Mutations at the interface between a nanobody and a Chloroflexota nucleotidyltransferase family protein

A glutamate projects from a helix of the target, a nucleotidyltransferase family protein from a Chloroflexota bacterium, and meets an arginine, a serine and a phenylalanine of the starting nanobody. Beside the helix runs a strand carrying both basic and hydrophobic side chains.

Target sequence: MKPSDVAVLVLAAGAGSRFSAGLPGTDQPARDGVAASKLLAPLDGRPVLEHVLDRAAELRSAATVVVLGSGPAADSIEASIAWRQERRVINAHPERGLASSLRVGLVEMARPELASTGAALIMLGDQPRVRLGVMRALLAAAAATPMSLIVAPRYAEGGGSNPLLVRRAAWPLAAEMEGDRGFGPLLRARPDLVLFVDVSGTNPDVDTPADLAHLSRA

Starting nanobody sequence: EVQLLESGGGEVQPGGSLRLSCAASGFTFSGYIMSWYRQAPGKQREWVSVISISGYTNYAESVKGRFTISRDNAKNTLYLQMSSLRAEDTAVYYCTSRESFSGRGSNAPTYWGQGTLVTVKP

Backbone model:
């Protein structure tokens, strides 16, 4: 599958939880009345989310769609990020979890302007060390196995299954998903739909200030 | 037609203060993200500060603690209060605006004012 056959979907609405309680290595306290998202926490001098968007841009896909939540945290992300040509959409109900954000994003990707894309590459906004080589390996595996509906990495050192490549024919499965786990339960329940690609290393997320401090040294 | 008109620049001694204003017209001010940029002679334009539609603010490290961005949506005006000014703050200061994504797609342009000169005497 060529990059031009794919649209990248970045899920960045999970900022409904505040990350403003003390970050390791920062002197910036929580601000009165305004919540800061963990996606704006600096990593190597740049917001966590910008690292993800850089990797997405390097793929040179047909489009990049970013799902943001609503409210002050989403407003702060929109104001602070150095956007390129990313299409941004709002999940009005980010409290409904990752599955709701995924559905909102796939609806945007189903619009006529994007009708030529055959797959979504799903990326999480809190995984700033995502590797372009893994993204390309998933596309290559999809090209070699045209009947696969979902292509997922299997990390040698453990971790989740993102980024995740989902063919357009499988997008309706998002309607059956609930909560904060996205495609995770489906990958376990229906391994017959999934092609796994063995890759080195991990793909860590940023959930705590300690996670951020660890990644700053890597 | 979008218009951004900066004012309040001038000469000041080191350690002094200035307040910049940006009068906005031609758009619904409360729906726009507002920023300040500056360009010193012979240098690239650099970001100074941003204020979002909900009041979130952020600052470049070089000005943090000395500059305060604010907005008055009733007057369609953006402000930059500058204090403890240093020679390195000498620059042309620009007001910018762009529409928040909540009412449009991702391609909304950034509008720029003409700039106002701030000179901090040596």
């Amino acid at each position: 599958m060529k990059p031009s056959d794919v649209a990248v979907l970045v899920l960045a609405a999970g900022a409904g939880s505040r990350f403003s309680a003390g970050l390791p290595g920062t002197d910036q306290p929580a601000r009165d009345g305004v919540a800061a998202s963990k996606l704006l926490a600096p990593l190597d001098g740049r917001p966590v989310l910008e690292h993800v968007l850089d990797r997405a841009a390097e793929l040179r896909s047909a489009a990049t769609v970013v799902v943001l939540g609503s409210g002050p945290a989403a407003d702060s992300i929109e104001a602070s990020i150095a956007w390129r040509q990313e299409r941004r959409v709002i999940n009005a109900h980010p409290e409904r979890g990752l599955a709701s954000s995924l559905r909102v994003g796939l609806v945007e990707m189903a619009r006529p302007e994007l009708a030529s894309t055959g797959a979504a590459l799903i990326m999480l906004g809190d995984q700033p060390r995502v590797r372009l080589g893994v993204m390309r390996a998933l596309l290559a595996a999809a090209a070699a196995t045209p009947m696969s509906l979902i292509v997922a990495p299997r990390y040698a050192e453990g971790g989740g299954s993102n980024p995740l490549l989902v063919r357009r024919a499988a997008w309706p499965l998002a309607a059956e998903m609930e909560g904060d786990r996205g495609f995770g339960p489906l990958l376990r329940a229906r391994p017959d739909l999934v092609l796994f690609v063995d890759v080195s290393g991990t793909n860590p997320d940023v959930d705590t200030p300690a996670d951020l401090a660890h990644l700053s040294r890597a | 037609e979008v218009q951004l008109l900066e004012s309040g620049g001038g000469e000041v001694q080191p350690g002094g203060s200035l307040r910049l204003s940006c009068a906005a017209s031609g758009f619904t001010f409360s729906g726009y993200i507002m920023s300040w940029y500056r360009q010193a002679p012979g240098k690239q334009r650099e970001w100074v500060s941003v204020i979002s539609i909900s009041g979130y603010t952020n600052y470049a490290e070089s000005v943090k603690g000395r500059f305060t961005i604010s907005r008055d949506n009733a007057k369609n005006t953006l402000y930059l209060q500058m204090s403890s000014l240093r020679a390195e703050d000498t620059a042309v200061y620009y007001c910018t605006s762009r529409e928040s994504f909540s009412g449009r797609g991702s391609n909304a342009p950034t509008y720029w004012g003409q700039g106002t000169l701030v000179t901090v005497k040596p």

All structures and binding changes described here are computational predictions, not measurements. Numbering is sequential along each chain and follows no antibody scheme. Each variant introduces one nanobody mutation into the best design so far.

(1) Tyr56→Gly removes a CDR2 ring that rests against target Val34 and Ser76. The mutation is predicted to strengthen binding and is carried forward. Gly56 only grazes Ser76. Nanobody Ser52 and Ile53 now pack against target Asp75, and Ser54 against target Pro72, although Ser52 and the Ser54 backbone lose their hydrogen bonds to Asp75. Removing the ring may let the loop settle closer to the helix.

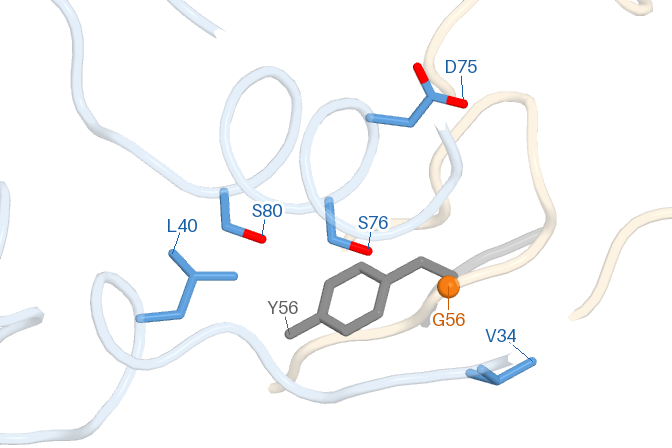
Tyr56→Gly, with the old side chain in gray, the new residue in orange and target Val34, Leu40, Asp75, Ser76 and Ser80 in blue. Here and below, any dashes link polar atoms that lie close in one sampled model; only those that persist from model to model count as bonds in the text.

(2) Gly105→Gln adds a side chain where CDR3 brushes target Arg88. Binding is predicted to weaken, and glycine stays. The glutamine makes only glancing contact with target Glu86, Arg87 and Arg88, so it may restrict the backbone while giving little in return.

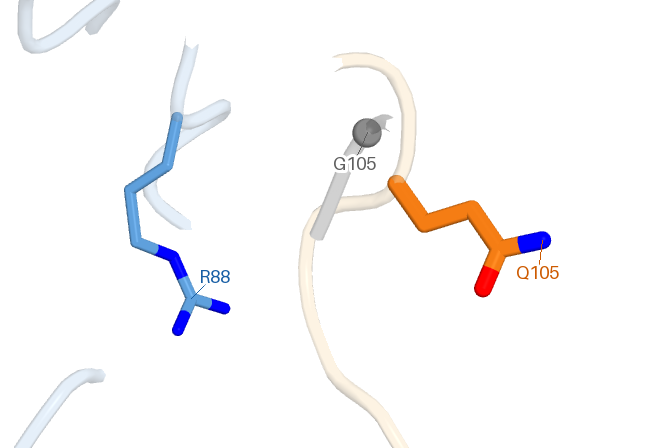
Gly105→Gln beside target Arg88.

(3) Ser52→Ile enlarges a CDR2 residue lying against target Asp75. The change is predicted to be severely damaging and is dropped. The variant cannot be placed on the target with confidence; a branched hydrocarbon plausibly fits poorly so near a carboxylate.

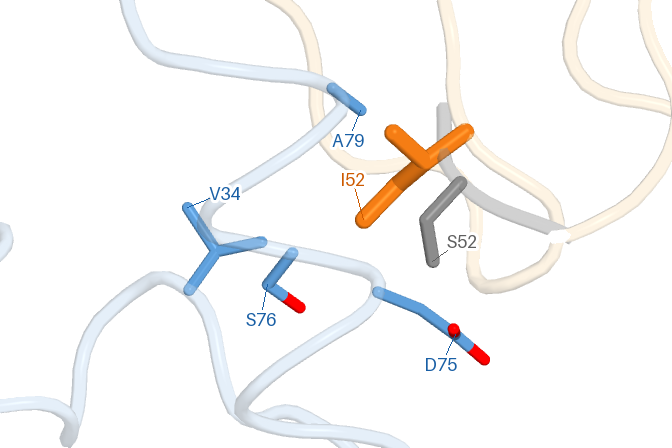
Ser52→Ile with target Val34, Asp75, Ser76 and Ala79.

(4) Phe101→Gly deletes a CDR3 ring nestled among target Leu68, Glu78, Arg88 and Ile90. This is predicted to weaken binding greatly, so phenylalanine remains. The Gly101 backbone hydrogen-bonds to Glu78, and nanobody Arg98 gains a bond to the backbone of target Ala79, but these apparently cannot replace the ring's nonpolar packing.

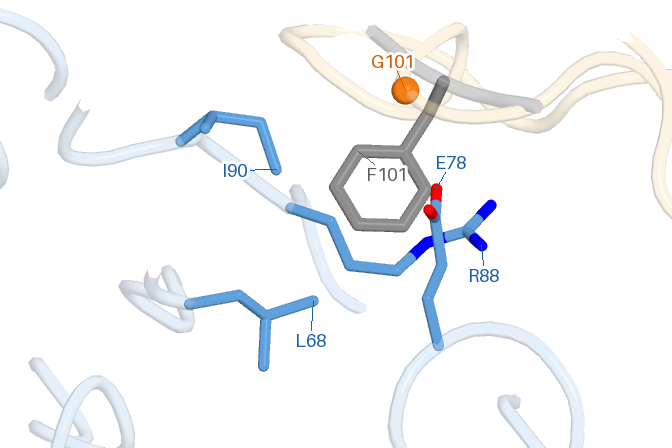
Phe101→Gly with target Leu68, Glu78, Arg88 and Ile90.

(5) Asn58→Asp places a negative charge on a CDR2 residue in faint contact with target Ser80. The mutation is predicted to be highly damaging and is not kept. No reliable binding arrangement emerges. Repulsion from the acidic helix is possible, but the original slight contact does not explain so large an effect.

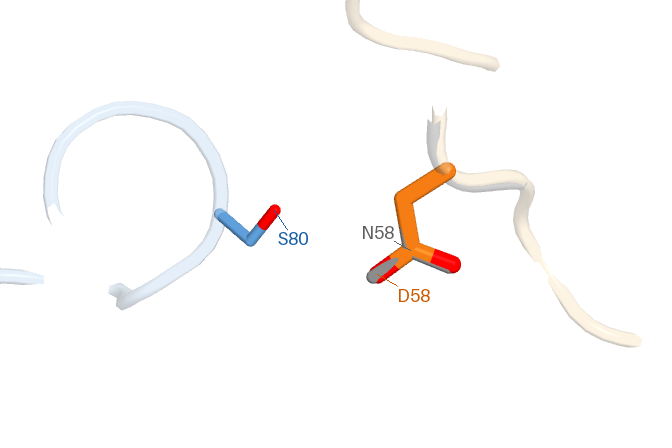
Asn58→Asp near target Ser80, with the variant superposed on the earlier design's pose.

(6) Arg98→Tyr replaces a CDR3 arginine that hydrogen-bonds to the backbone of target Glu78 while sitting near the like charge of target Arg88. Binding is predicted to weaken sharply, and arginine is retained. The variant's placement is uncertain. A rigid ring probably cannot reproduce the arginine's reach to the backbone.

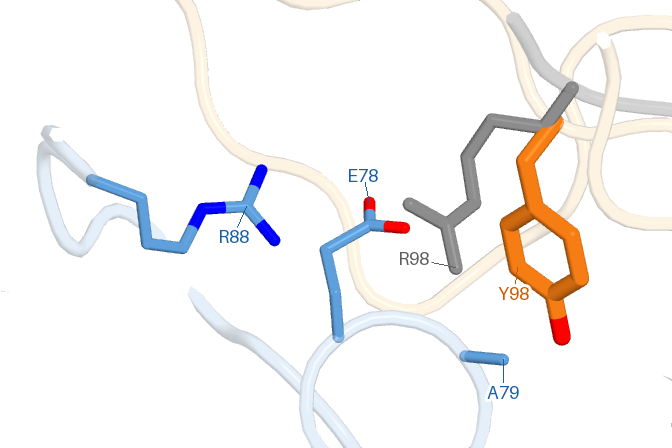
Arg98→Tyr with target Glu78, Ala79 and Arg88, the variant superposed on the earlier design's pose.

(7) Arg98→Asn shortens the same partner of the target Glu78 backbone to a neutral amide. It is predicted to be damaging and is set aside. Asn98 only skims target Arg84 and Arg88, and the nanobody shifts toward target Ala82, Trp83 and Arg84, giving up packing at Asp75, Glu78 and Ala79. Both replacements suggest that the arginine's hydrogen bond outweighs any repulsion from Arg88.

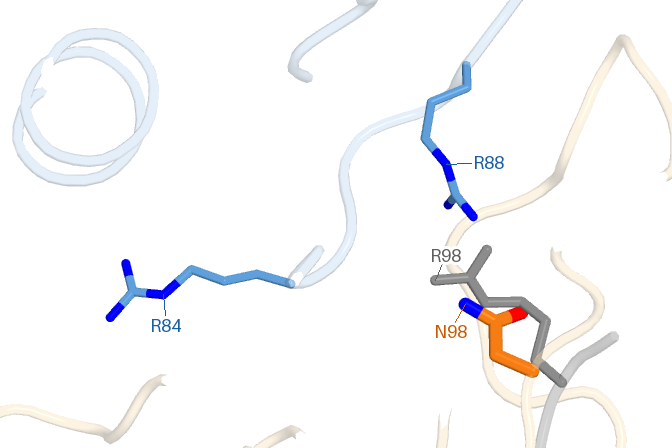
Arg98→Asn with target Arg84 and Arg88, the earlier nanobody superposed on the new pose.

(8) Ile53→Tyr exchanges a CDR2 side chain packed against target Asp75 for an aromatic one. This is predicted to weaken binding substantially, and isoleucine stays. No dependable model of the complex results, perhaps because the ring is too large for the space beside the helix.

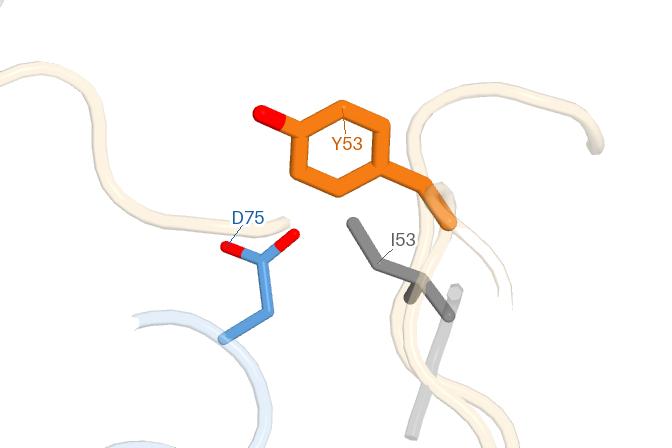
Ile53→Tyr beside target Asp75.

(9) Ser102→Lys lengthens a CDR3 residue that lightly touches target Ile90. The mutation is predicted to be advantageous and joins Gly56 in the best design so far. Lys102 has no persistent target partner, so direct contacts do not explain the gain. Longer-range attraction to the acidic helix is one possibility.

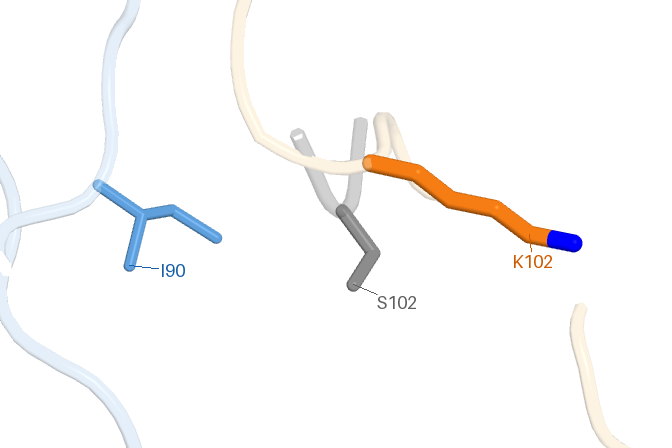
Ser102→Lys near target Ile90.

(10) Ser100→Arg replaces a CDR3 serine that hydrogen-bonds to target Glu78. The variant is predicted to bind far more weakly and is discarded. Arg100 forms a salt bridge with target Asp75, but the nanobody moves. Despite other new contacts, it loses Ile33 packing against target Glu78, the Gly103 backbone bond to target Ile90 and the Arg104 salt bridge to target Glu108. The long side chain seems to fit only by displacing the surrounding interface.

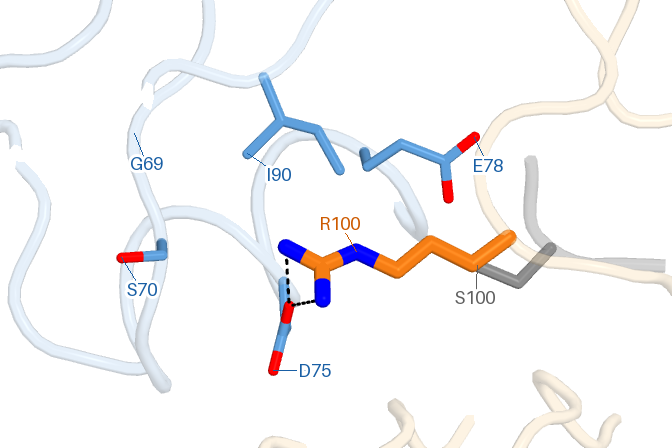
Ser100→Arg with target Gly69, Ser70, Asp75, Glu78 and Ile90.

(11) Thr57→Lys alters a CDR2 residue with no lasting target contact. It is predicted to be tolerated, leaving binding about the same, and is not adopted. The lysine just reaches target Asp32, probably too loosely to matter.

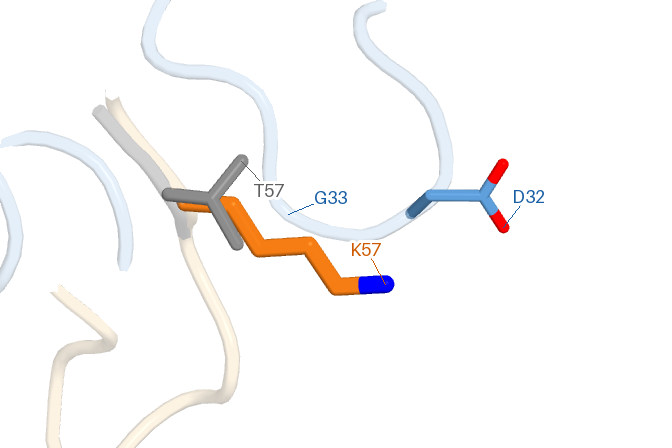
Thr57→Lys near target Asp32 and Gly33.

(12) Phe101→Gly recurs, now alongside Lys102. Here the phenylalanine contacts target Leu68, Glu78, Arg88, Val89 and Ile90, and its backbone hydrogen-bonds to Glu78. The mutation is again predicted to be severely damaging and is rejected. Glycine keeps that bond, but nanobody Gly103, Gly105 and Asn107 lose theirs to the backbone of target Ile90, Arg88 and Arg84, respectively. The ring probably holds the following stretch of loop against the strand.

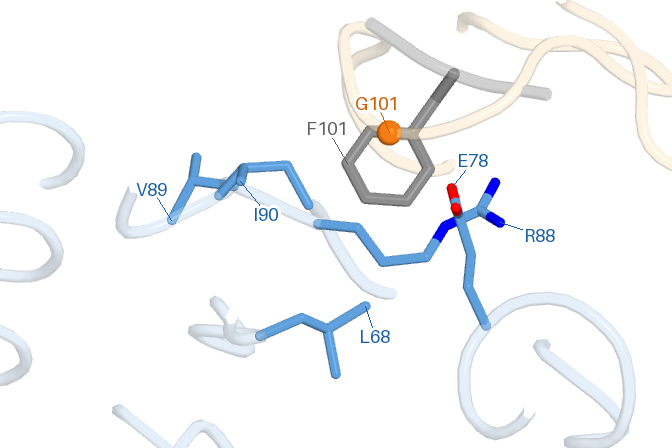
Phe101→Gly with target Leu68, Glu78, Arg88, Val89 and Ile90.

(13) Arg104→Gly removes a CDR3 side chain that forms a salt bridge with target Glu108 and packs against target Val89 and Arg111, close to the positive charges of Arg87 and Arg111. The change is predicted to be roughly neutral, and arginine is kept. Gly104 makes no sustained contact, and nanobody Gly103, Gly105 and Asn107 lose their bonds to the target backbone. Meanwhile, nanobody Lys102 pairs with target Asp75 and leans on Ile90, and nanobody Ser106 bonds to the backbone of target Arg88. These gains, with reduced repulsion, may offset the losses.

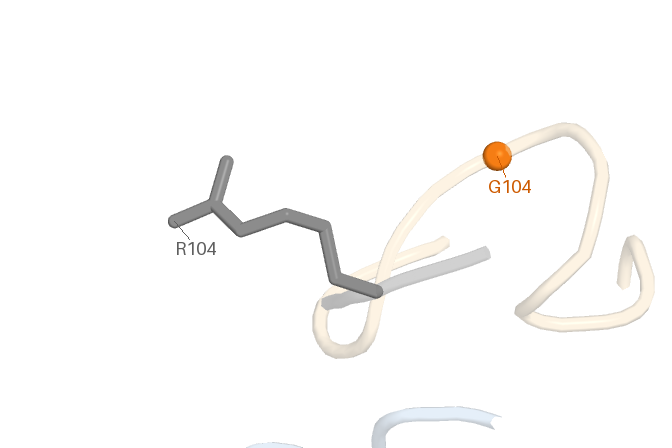
Arg104→Gly, with the earlier nanobody superposed on the new pose and no target residue near enough to draw.

(14) Ser52→Phe puts a ring where serine sits against target Asp75. Binding is predicted to weaken drastically, so serine remains. As with isoleucine, no convincing placement is found, suggesting that this position cannot accommodate hydrophobic bulk.

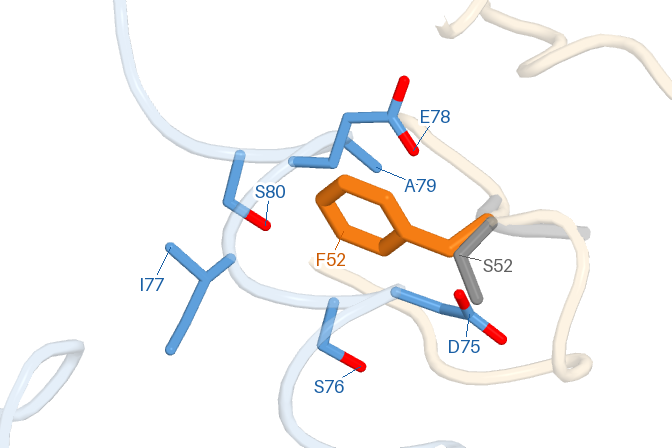
Ser52→Phe with target Asp75 through Ser80, the variant superposed on the earlier design's pose.

(15) Ile53→Asn makes another neighbor of target Asp75 polar. It is predicted to be strongly damaging and is dropped. Asn53 scarcely meets Asp75. Although nanobody Arg98 gains a salt bridge to target Glu78, Ser100 loses its bond to that glutamate, and Ser54 and Phe101 lose packing against target Pro72 and Leu68, respectively. Isoleucine may therefore help seat both CDR2 and CDR3.

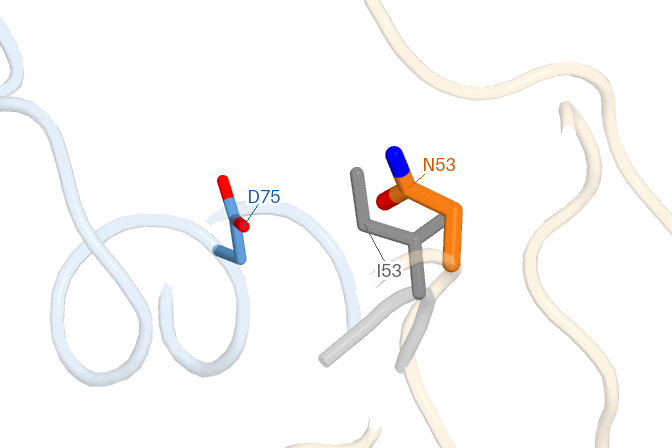
Ile53→Asn beside target Asp75.

(16) Asn58→Leu swaps the amide that grazes target Ser80 for a hydrocarbon of similar size. This is predicted to weaken binding greatly, and asparagine stays. Leucine packs against Ser80, but the nanobody shifts. Despite some new contacts, its Ser100 and Phe101 lose their hydrogen bonds to target Glu78, and Phe101 no longer packs against target Arg88. Taken with the aspartate variant, this suggests a preference for a neutral, polar side chain.

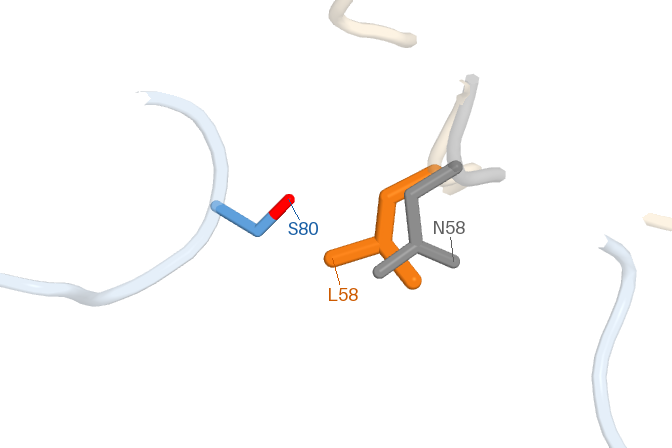
Asn58→Leu beside target Ser80.

(17) Ile53→Ala trims the side chain resting on target Asp75 to a methyl group. The mutation is predicted to be highly damaging and is not retained. Ala53 makes no consistent contact. Nanobody Arg98 gains a salt bridge to target Glu78, but Ile33 loses its packing there, Ser100 its hydrogen bond, and Ser54 its packing against Asp75. Since larger, polar and smaller replacements all fare poorly, both the size and the nonpolar character of isoleucine probably matter.

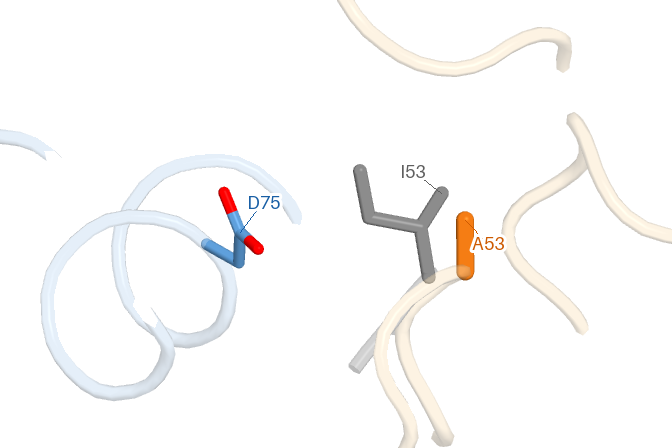
Ile53→Ala near target Asp75.

The best design overall carries Tyr56→Gly and Ser102→Lys. It is predicted to bind much more strongly than the starting nanobody, with moderate confidence in the modelled interface.

Final nanobody sequence: EVQLLESGGGEVQPGGSLRLSCAASGFTFSGYIMSWYRQAPGKQREWVSVISISGGTNYAESVKGRFTISRDNAKNTLYLQMSSLRAEDTAVYYCTSRESFKGRGSNAPTYWGQGTLVTVKP

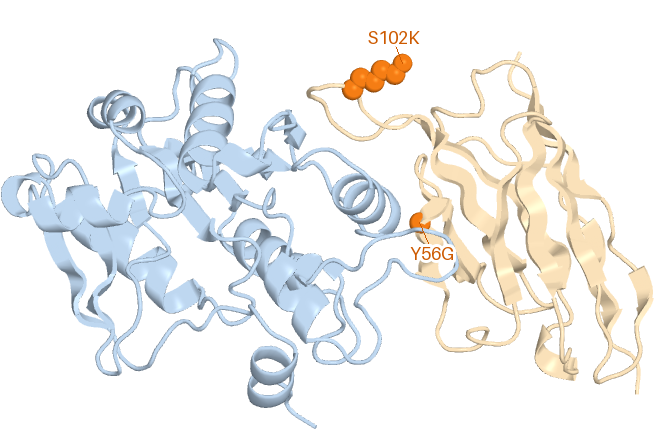
The final complex, with the target in pale blue, the nanobody in pale orange and the Tyr56→Gly and Ser102→Lys sites as orange spheres.

The predictions favor a binder that grips the target helix around Asp75 and Glu78 while laying CDR3 along the adjacent strand. In CDR3, this calls for the ring of Phe101 against target Leu68 and Ile90, the long reach of Arg98 to the Glu78 backbone, and a small hydrogen-bonding residue at position 100. Nanobody Gly103 and Gly105 pair with the strand backbone, and glycine is preferred to glutamine at 105. Lysine is favored over serine at 102, though it has no fixed partner.

In CDR2, the predictions favor a small serine at 52, a branched aliphatic side chain at 53, glycine over tyrosine at 56 and a neutral amide at 58. Nanobody positions 57 and 104 each tolerate the one replacement tried. The changes to avoid are added bulk at 52, 53 or 100, a smaller or polar residue at 53, an acidic or hydrophobic one at 58, and loss of Arg98 or Phe101. A new salt bridge alone is no sign of stronger predicted binding, since several variants gain one while losing the close fit around target Glu78.